Fitting a nanobody to a RelE/ParE family toxin

How can one binder satisfy a surface where greasy side chains lie next to positively charged ones? This site on a bacterial type II toxin of the RelE/ParE family combines a strand and helices, with leucines, methionine and phenylalanine close to arginines. Nonpolar groups gain from being covered, whereas charged groups need polar partners to replace any water they lose.

Target sequence: MSRAYEVEFELSAMKALRRIRRADQQRILRAAHALGDDPRPDGCKKLTGAEGYRVRVGNYRIVYLVEDAVRIVTVTRIGHRREVYDR

Starting nanobody (VHH): QVQLQESGGGLVQAGGSLRLSCAASGSTGNIYFTGWYRQAPGKEREFVAAIYPGGITVYADSVKGRFTISRDNAKNTVYLQMNSLKPEDTAVYYCAVELEDDEGYDYWGQGTQVTVSS

This is the structural model for those sequences.
Amino acid sequence: MSRAYEVEFELSAMKALRRIRRADQQRILRAAHALGDDPRPDGCKKLTGAEGYRVRVGNYRIVYLVEDAVRIVTVTRIGHRREVYDR
Amino acid sequence: QVQLQESGGGLVQAGGSLRLSCAASGSTGNIYFTGWYRQAPGKEREFVAAIYPGGITVYADSVKGRFTISRDNAKNTVYLQMNSLKPEDTAVYYCAVELEDDEGYDYWGQGTQVTVSS
Repeated sequence: MSRAYEVEFELSAMKALRRIRRADQQRILRAAHALGDDPRPDGCKKLTGAEGYRVRVGNYRIVYLVEDAVRIVTVTRIGHRREVYDR
Repeated sequence: QVQLQESGGGLVQAGGSLRLSCAASGSTGNIYFTGWYRQAPGKEREFVAAIYPGGITVYADSVKGRFTISRDNAKNTVYLQMNSLKPEDTAVYYCAVELEDDEGYDYWGQGTQVTVSS
């Protein structure tokens, strides 16, 4: 078992995470951690008109950037799906 | 119940490095969040860096690229490697933990002084 990418949160994403119920936080953290093994999993979508990707976790979406050269995934936003629409 | 002991602080010249340690003891099996905070005289305490289960990390913008947080699970110790130190980094550094079973309650260390001279 090896991790291809390191996973970080931006401070704003961490603050959003901490306002969410602990059980949902843990689901989101597991999904974010899995991005370290595969940063473009089945079900991810590239953002329209912006850099980065998103994946769904229950009623939430994780928005993230992938820097392949340095092998870092950065979670930049966590939002409820009604607040983060796919365009 | 968790007790935290910071160490590794001291006086260093600008451009230098220090490594802070936060050793946890007591009921440590359920640590969910370990963070470093700092407080300079006359200022509010501010977030520096944190680590979650699975090794996911967070940094304040002011330290990103210069500081690295890491964890040694065998020693129940979290480290903050501080490189390229600036006088603005001068503060008392505190570690804090949140347990999985005690949402909303933070356990705090006593703090360690870091002084960066120009």

Residues are numbered sequentially along each chain, without an antibody numbering scheme. All structures and effects on binding described here are computed, and none is measured. Each trial mutates the parent, meaning the best design so far, and is compared with it. Mutations are always in the binder.

1. What does p.Val58Leu + p.Glu100Asp do? Val58, in CDR2, rests against the target's Phe9, Leu11 and Met14, while the backbone of Glu100, in CDR3, hydrogen-bonds to the target's Arg22. The pair is computed to be strongly unfavorable and is dropped. No reliable bound arrangement emerges. The extra carbon of leucine may crowd its nonpolar neighbors, but this trial cannot separate the two mutations.

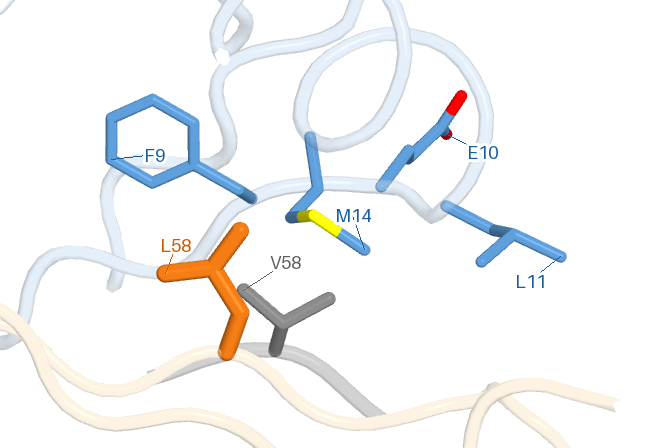
Close-up of p.Val58Leu with target Phe9, Glu10, Leu11 and Met14; in the close-ups, the old side chain is gray, the new one orange and the target's residues blue. The close-ups each come from a single predicted structure, whose polar contacts are dashed; the text counts only contacts that most of the models share.

2. How does p.Glu103Asp fare, given that Glu103 of CDR3 lies against the target's Arg22? The modelled interaction gets weaker, so glutamate stays. Asp103 makes no lasting contact with the target. It has the same charge but is one methylene shorter, which suggests that reach matters here.

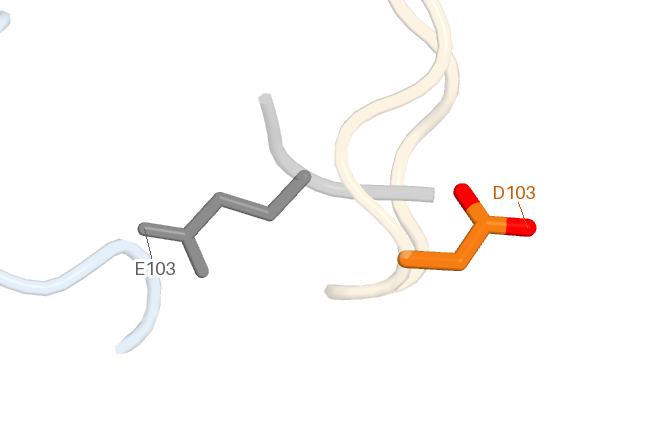
Close-up of p.Glu103Asp, with the parent laid onto the variant's pose and no target residue near enough to draw.

3. What happens when p.Gly54Val adds a side chain in CDR2, where Gly54 offers only a backbone hydrogen bond to the target's His33? The variant is a better predicted binder and becomes the parent. Val54 keeps the hydrogen bond and also leans on His33, probably covering surface that glycine leaves exposed.

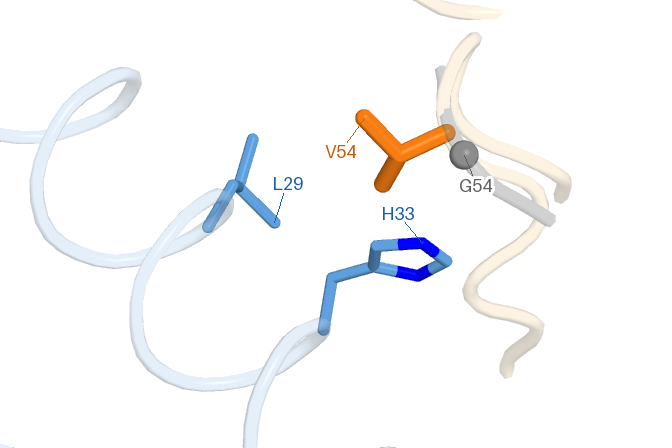
Close-up of p.Gly54Val with target Leu29 and His33.

4. What is the effect of p.Tyr32Trp + p.Val58Phe? In the parent, Tyr32 of CDR1 touches the target's Arg22, Gln26 and Leu29 and hydrogen-bonds to Gln25, and Val58 meets Phe9, Leu11 and Met14. The modelled interaction gets much weaker, and neither mutation is kept. The complex cannot be placed with confidence, so no new contacts can be assigned. Both replacements add bulk, and either could disturb the fit.

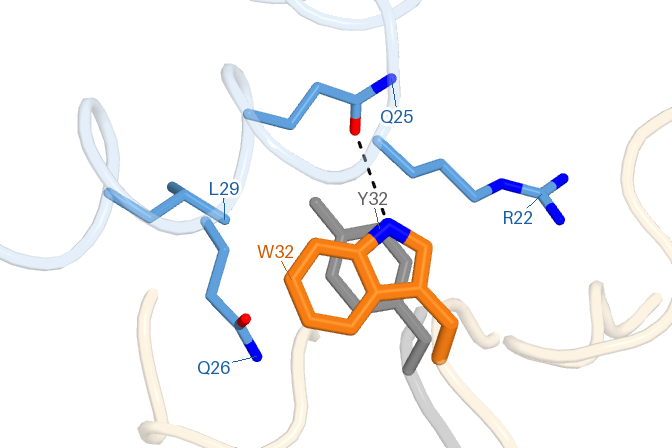
Close-up of p.Tyr32Trp with target Arg22, Gln25, Gln26 and Leu29.

5. What does p.Val58Trp do on its own, at the spot where valine contacts the target's Phe9, Leu11 and Met14? It gives a far poorer predicted binder and is discarded. Again there is no dependable pose, this time from a single mutation. Tryptophan suits nonpolar surroundings chemically, so size is the likely problem. Next door, the binder's Thr57 pairs backbone to backbone with the target's Val7 and Phe9, and that close approach may leave little room.

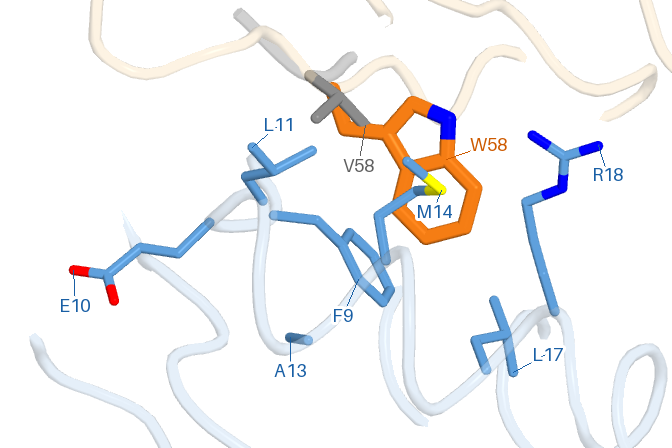
Close-up of p.Val58Trp with target Phe9, Glu10, Leu11, Ala13, Met14, Leu17 and Arg18.

6. How does the design respond to p.Tyr52Met + p.Glu98Asp? Tyr52 of CDR2 covers the target's Met14, Leu17 and Leu29, and Glu98 of CDR3 forms salt bridges with Arg18 and Arg22. The combination is computed to be unfavorable, and the parent stands. Met52 trades Met14 for Phe9, while Asp98 bridges only to Arg18. The binder's Pro53 and Ile56 pick up the target's Leu29 and Glu8, respectively. Losing the ring, the Arg22 bridge or both may outweigh these gains.

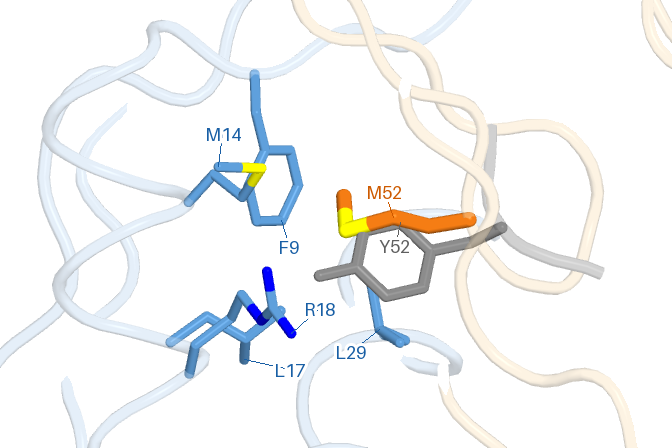
Close-up of p.Tyr52Met with target Phe9, Met14, Leu17, Arg18 and Leu29.

7. Where does p.Phe33Tyr + p.Ile56Met lead? Phe33 of CDR1 touches the target's Met14 and Arg18, and Ile56 of CDR2 sits among Val7, Phe9, Leu29, Ala32 and His33. The modelled interaction gets much weaker, and the pair is set aside. Tyr33 retains only Arg18, while Met56 has the same neighbors as isoleucine. The binder's Val54 loses its hydrogen bond to His33, although Glu103 gains one to the backbone of Arg22 and Asp106 gains a salt bridge to Arg18. These exchanges do not readily explain so large a drop.

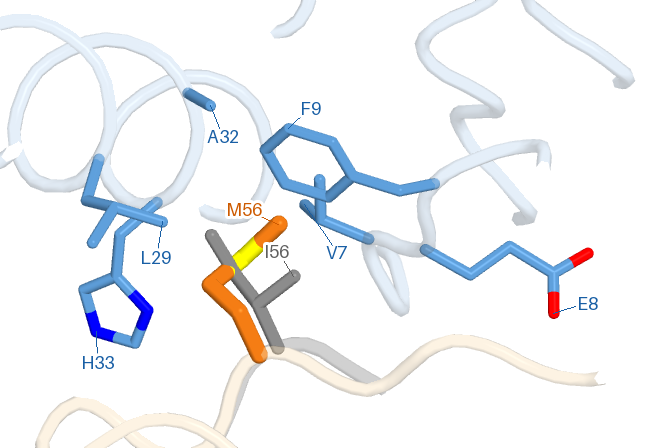
Close-up of p.Ile56Met with target Val7, Glu8, Phe9, Leu29, Ala32 and His33.

8. What follows from p.Ile56Thr, where isoleucine spans the target's Val7, Phe9, Leu29, Ala32 and His33? The mutation is computed to be strongly unfavorable, so Ile56 remains. Threonine still meets Val7, Phe9 and Leu29 but no longer reaches Ala32 or His33. It is branched like isoleucine, yet smaller and polar, so it probably underfills the space and puts a hydroxyl in greasy surroundings.

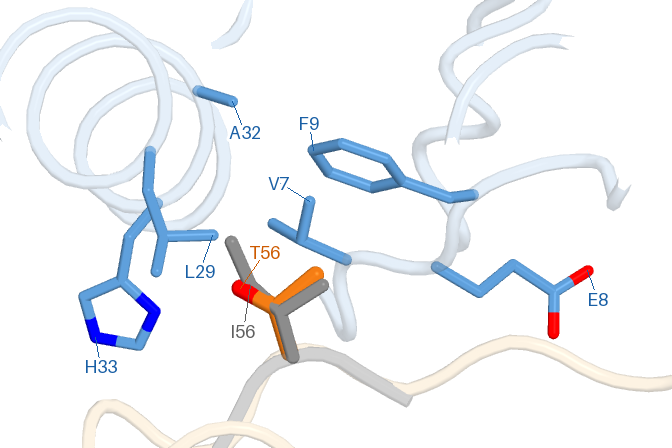
Close-up of p.Ile56Thr with target Val7, Glu8, Phe9, Leu29, Ala32 and His33.

9. What does p.Phe33Tyr do alone, adding a hydroxyl to the ring that touches the target's Met14 and Arg18? The variant is a poorer predicted binder and is not carried forward. Tyr33 keeps Arg18 and loses Met14, perhaps because the hydroxyl is awkward to accommodate. The setback is smaller than in trial 7, implying that methionine at binder position 56 adds its own cost there despite having the same partners as isoleucine.

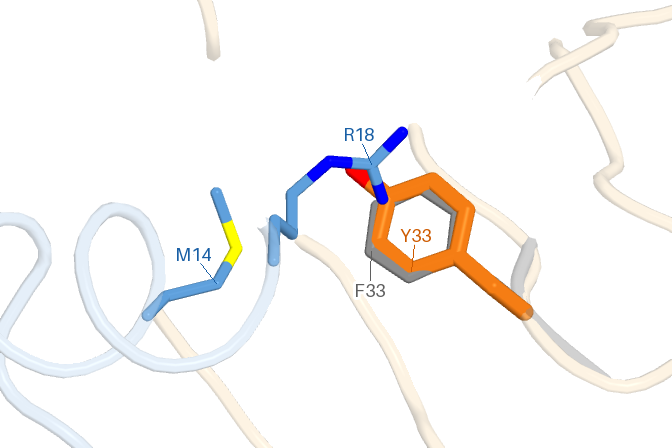
Close-up of p.Phe33Tyr with target Met14 and Arg18.

10. What comes of p.Glu100Ser, which removes a negative charge from a residue whose backbone hydrogen-bonds to the target's Arg22? The modelled interaction is essentially unchanged, and the parent is retained. Ser100 makes the same backbone bond. The glutamate side chain therefore seems to contribute little, even with an arginine nearby.

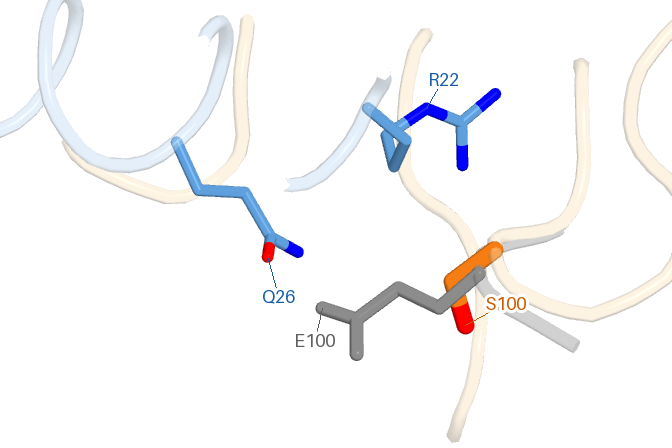
Close-up of p.Glu100Ser with target Arg22 and Gln26.

11. How does p.Val58Arg + p.Glu98Asn turn out? Val58 nestles against the target's Phe9, Leu11 and Met14, and Glu98 pairs with Arg18 and Arg22. The result is a much poorer predicted binder, which is dropped. No trustworthy pose is found. Arginine brings length and charge to a nonpolar patch, and asparagine cannot form salt bridges, so either mutation could be responsible.

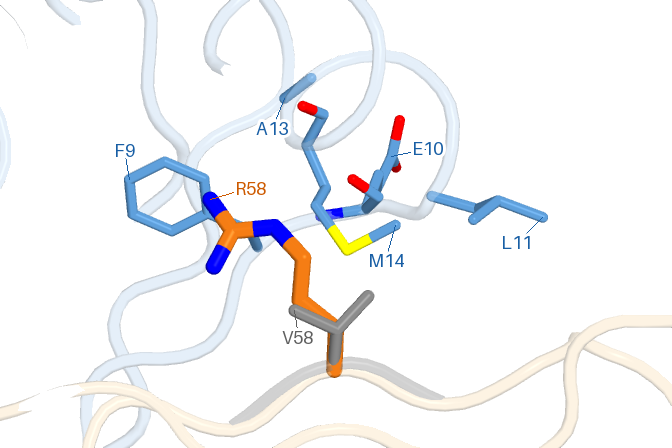
Close-up of p.Val58Arg, laid onto the parent's pose, with target Phe9, Glu10, Leu11, Ala13 and Met14.

12. What results from p.Tyr32Phe + p.Asp106Gln? Tyr32 hydrogen-bonds to the target's Gln25 and touches Arg22, Gln26 and Leu29, whereas Asp106 of CDR3 only grazes Arg18. The modelled interaction gets stronger, and this variant becomes the parent. Phe32 lies against the same residues, with simple packing replacing the bond to Gln25. Gln106 still only brushes Arg18, and the binder's Phe33 loses contact with Met14. The tyrosine hydroxyl appears dispensable, but the gain cannot be assigned to either mutation alone.

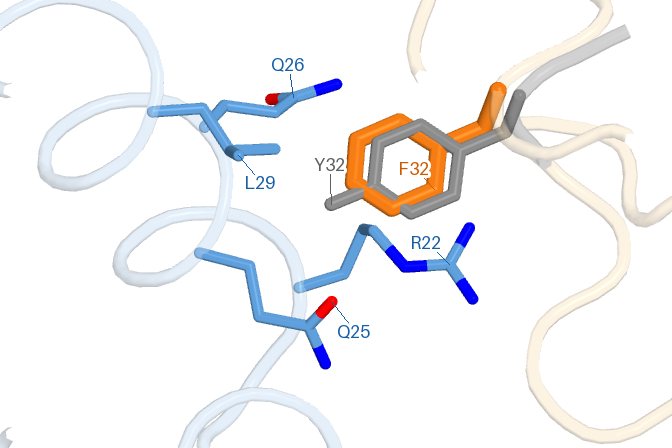
Close-up of p.Tyr32Phe with target Arg22, Gln25, Gln26 and Leu29.

13. What does p.Val54Lys change, given that Val54 both leans on the target's His33 and hydrogen-bonds to it through the backbone? It is computed to be about neutral, so valine stays. Lys54 touches His33 without the hydrogen bond, and the binder's Tyr52 regains a contact with Met14 that the parent lacks. The carbon stem of lysine may stand in for valine while its charge stays in water.

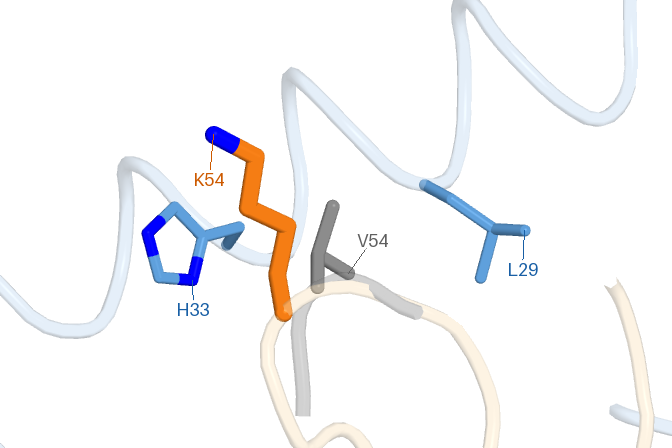
Close-up of p.Val54Lys with target Leu29 and His33.

14. What happens with p.Glu98His, at the glutamate that forms salt bridges with the target's Arg18 and Arg22? The modelled interaction gets far weaker, and Glu98 is kept. Histidine makes only glancing contact with Arg18, the binder shifts position, and its Val58 loses the target's Phe9. Mostly neutral histidine cannot replace a carboxylate between arginines, and the shift suggests that these salt bridges help orient the whole nanobody.

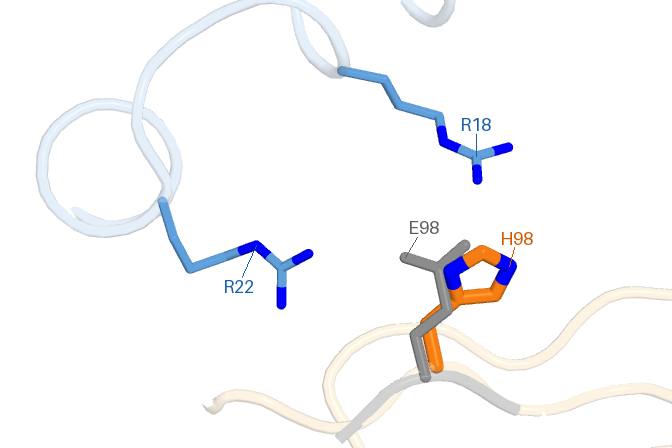
Close-up of p.Glu98His with target Arg18 and Arg22.

15. How does p.Tyr52Ile + p.Val58Met perform? In this parent, Tyr52 contacts the target's Leu17 and Leu29, and Val58 contacts Phe9, Leu11 and Met14. The pair is computed to be highly unfavorable and is discarded. No convincing complex forms in the model. Losing the ring may contribute, but the result also fits a pattern: every design with a residue larger than valine at binder position 58 lacks a reliable pose.

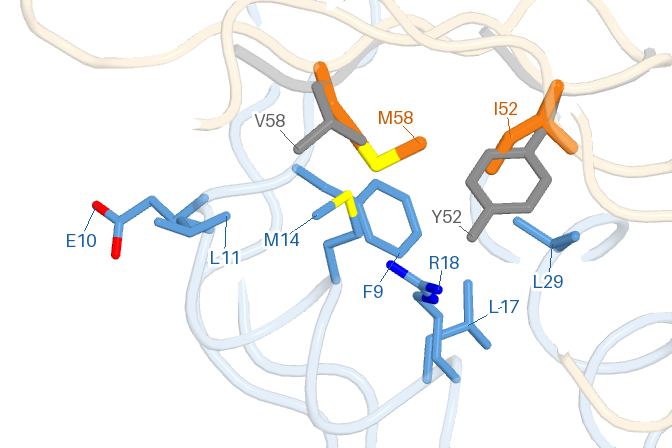
Close-up of p.Tyr52Ile + p.Val58Met with target Phe9, Glu10, Leu11, Met14, Leu17, Arg18 and Leu29.

16. What does p.Val54Tyr do where valine has side-chain contact and a backbone hydrogen bond with the target's His33? It yields a better predicted binder, which becomes the parent. Tyr54 gives up the hydrogen bond but spreads over Leu29, Arg30 and His33. The binder's Tyr52 adds contact with Met14 and a hydrogen bond to Arg18, while Ile56 loses Ala32. Broader coverage of the helix is the likely benefit, consistent with valine outperforming glycine and with lysine, which meets only His33, matching valine.

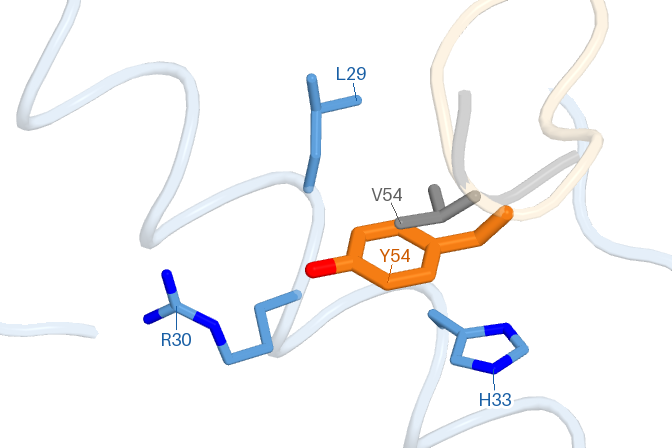
Close-up of p.Val54Tyr with target Leu29, Arg30 and His33.

17. What is the consequence of p.Phe32Pro, replacing the ring that lies across the target's Arg22, Gln25, Gln26 and Leu29? The modelled interaction gets weaker, so Phe32 remains. Proline merely skims Arg22, and the binder's Tyr52 loses its hydrogen bond to Arg18. Proline is probably too compact to cover this surface, and its constrained backbone may also reshape CDR1.

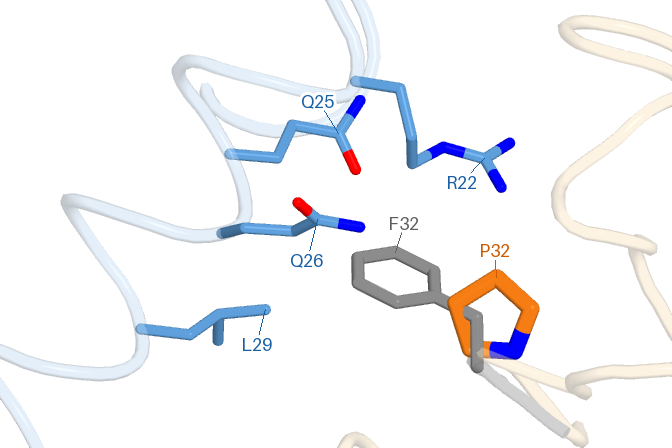
Close-up of p.Phe32Pro with target Arg22, Gln25, Gln26 and Leu29.

18. How does p.Glu100Gly + p.Gly104Gln affect the design? Glu100 hydrogen-bonds through its backbone to the target's Arg22, which Gly104, also in CDR3, hardly touches. The variant is about as good a predicted binder as the parent, which stays. Gly100 only grazes Arg22 and Gln26, Gln104 has no persistent target contact, and the binder's Tyr52 loses its bond to Arg18. Unless the mutations offset each other, neither lost hydrogen bond seems essential.

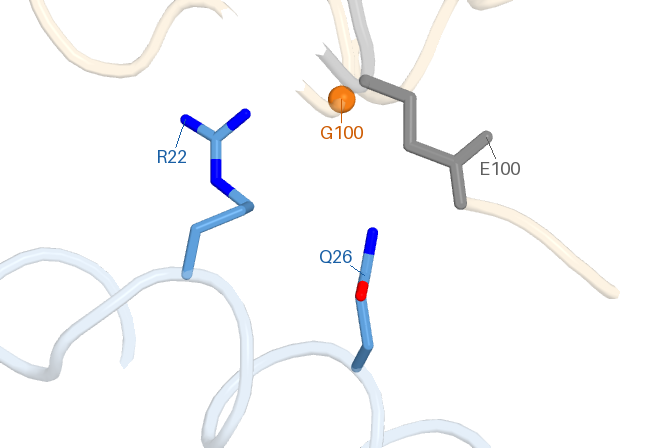
Close-up of p.Glu100Gly with target Arg22 and Gln26.

The best design overall comes from trial 16 and carries p.Tyr32Phe + p.Gly54Tyr + p.Asp106Gln relative to the start. It is a far better predicted binder than the starting nanobody, and its interface is modelled with confidence.

Final sequence: QVQLQESGGGLVQAGGSLRLSCAASGSTGNIFFTGWYRQAPGKEREFVAAIYPYGITVYADSVKGRFTISRDNAKNTVYLQMNSLKPEDTAVYYCAVELEDDEGYQYWGQGTQVTVSS

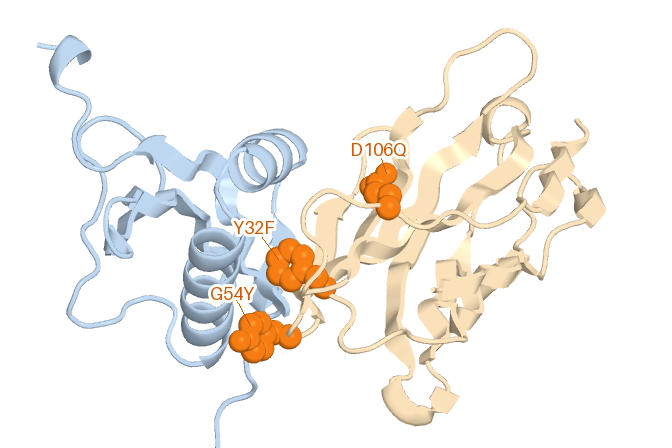
The whole final complex, with the target pale blue, the binder pale orange and the side chains that differ from the start as orange spheres.

What does this target want from a binder? On its nonpolar patch, the predictions favor closely fitted side chains: a small valine at binder position 58 against the target's Phe9, Leu11 and Met14, and a branched, greasy isoleucine at 56 between strand and helix. The backbone pairing of binder Thr57 and the framework contact of Phe47 with target Leu11 and Met14 support this region, though neither is tested by mutation.

Along the helices, the predictions favor aromatic rings: binder Phe32 across target Arg22, Gln25, Gln26 and Leu29, and binder Tyr54 over Leu29, Arg30 and His33. Binder Tyr52 also stays, although it is only replaced alongside other mutations. For target Arg18 and Arg22, they favor a long acidic side chain at binder position 98, with Glu103 also reaching Arg22. Position 100 is more forgiving.

The predictions argue against enlarging binder position 58, putting threonine or probably methionine at 56, removing the charge at 98, shortening Glu103, adding a hydroxyl to Phe33 or placing proline at 32.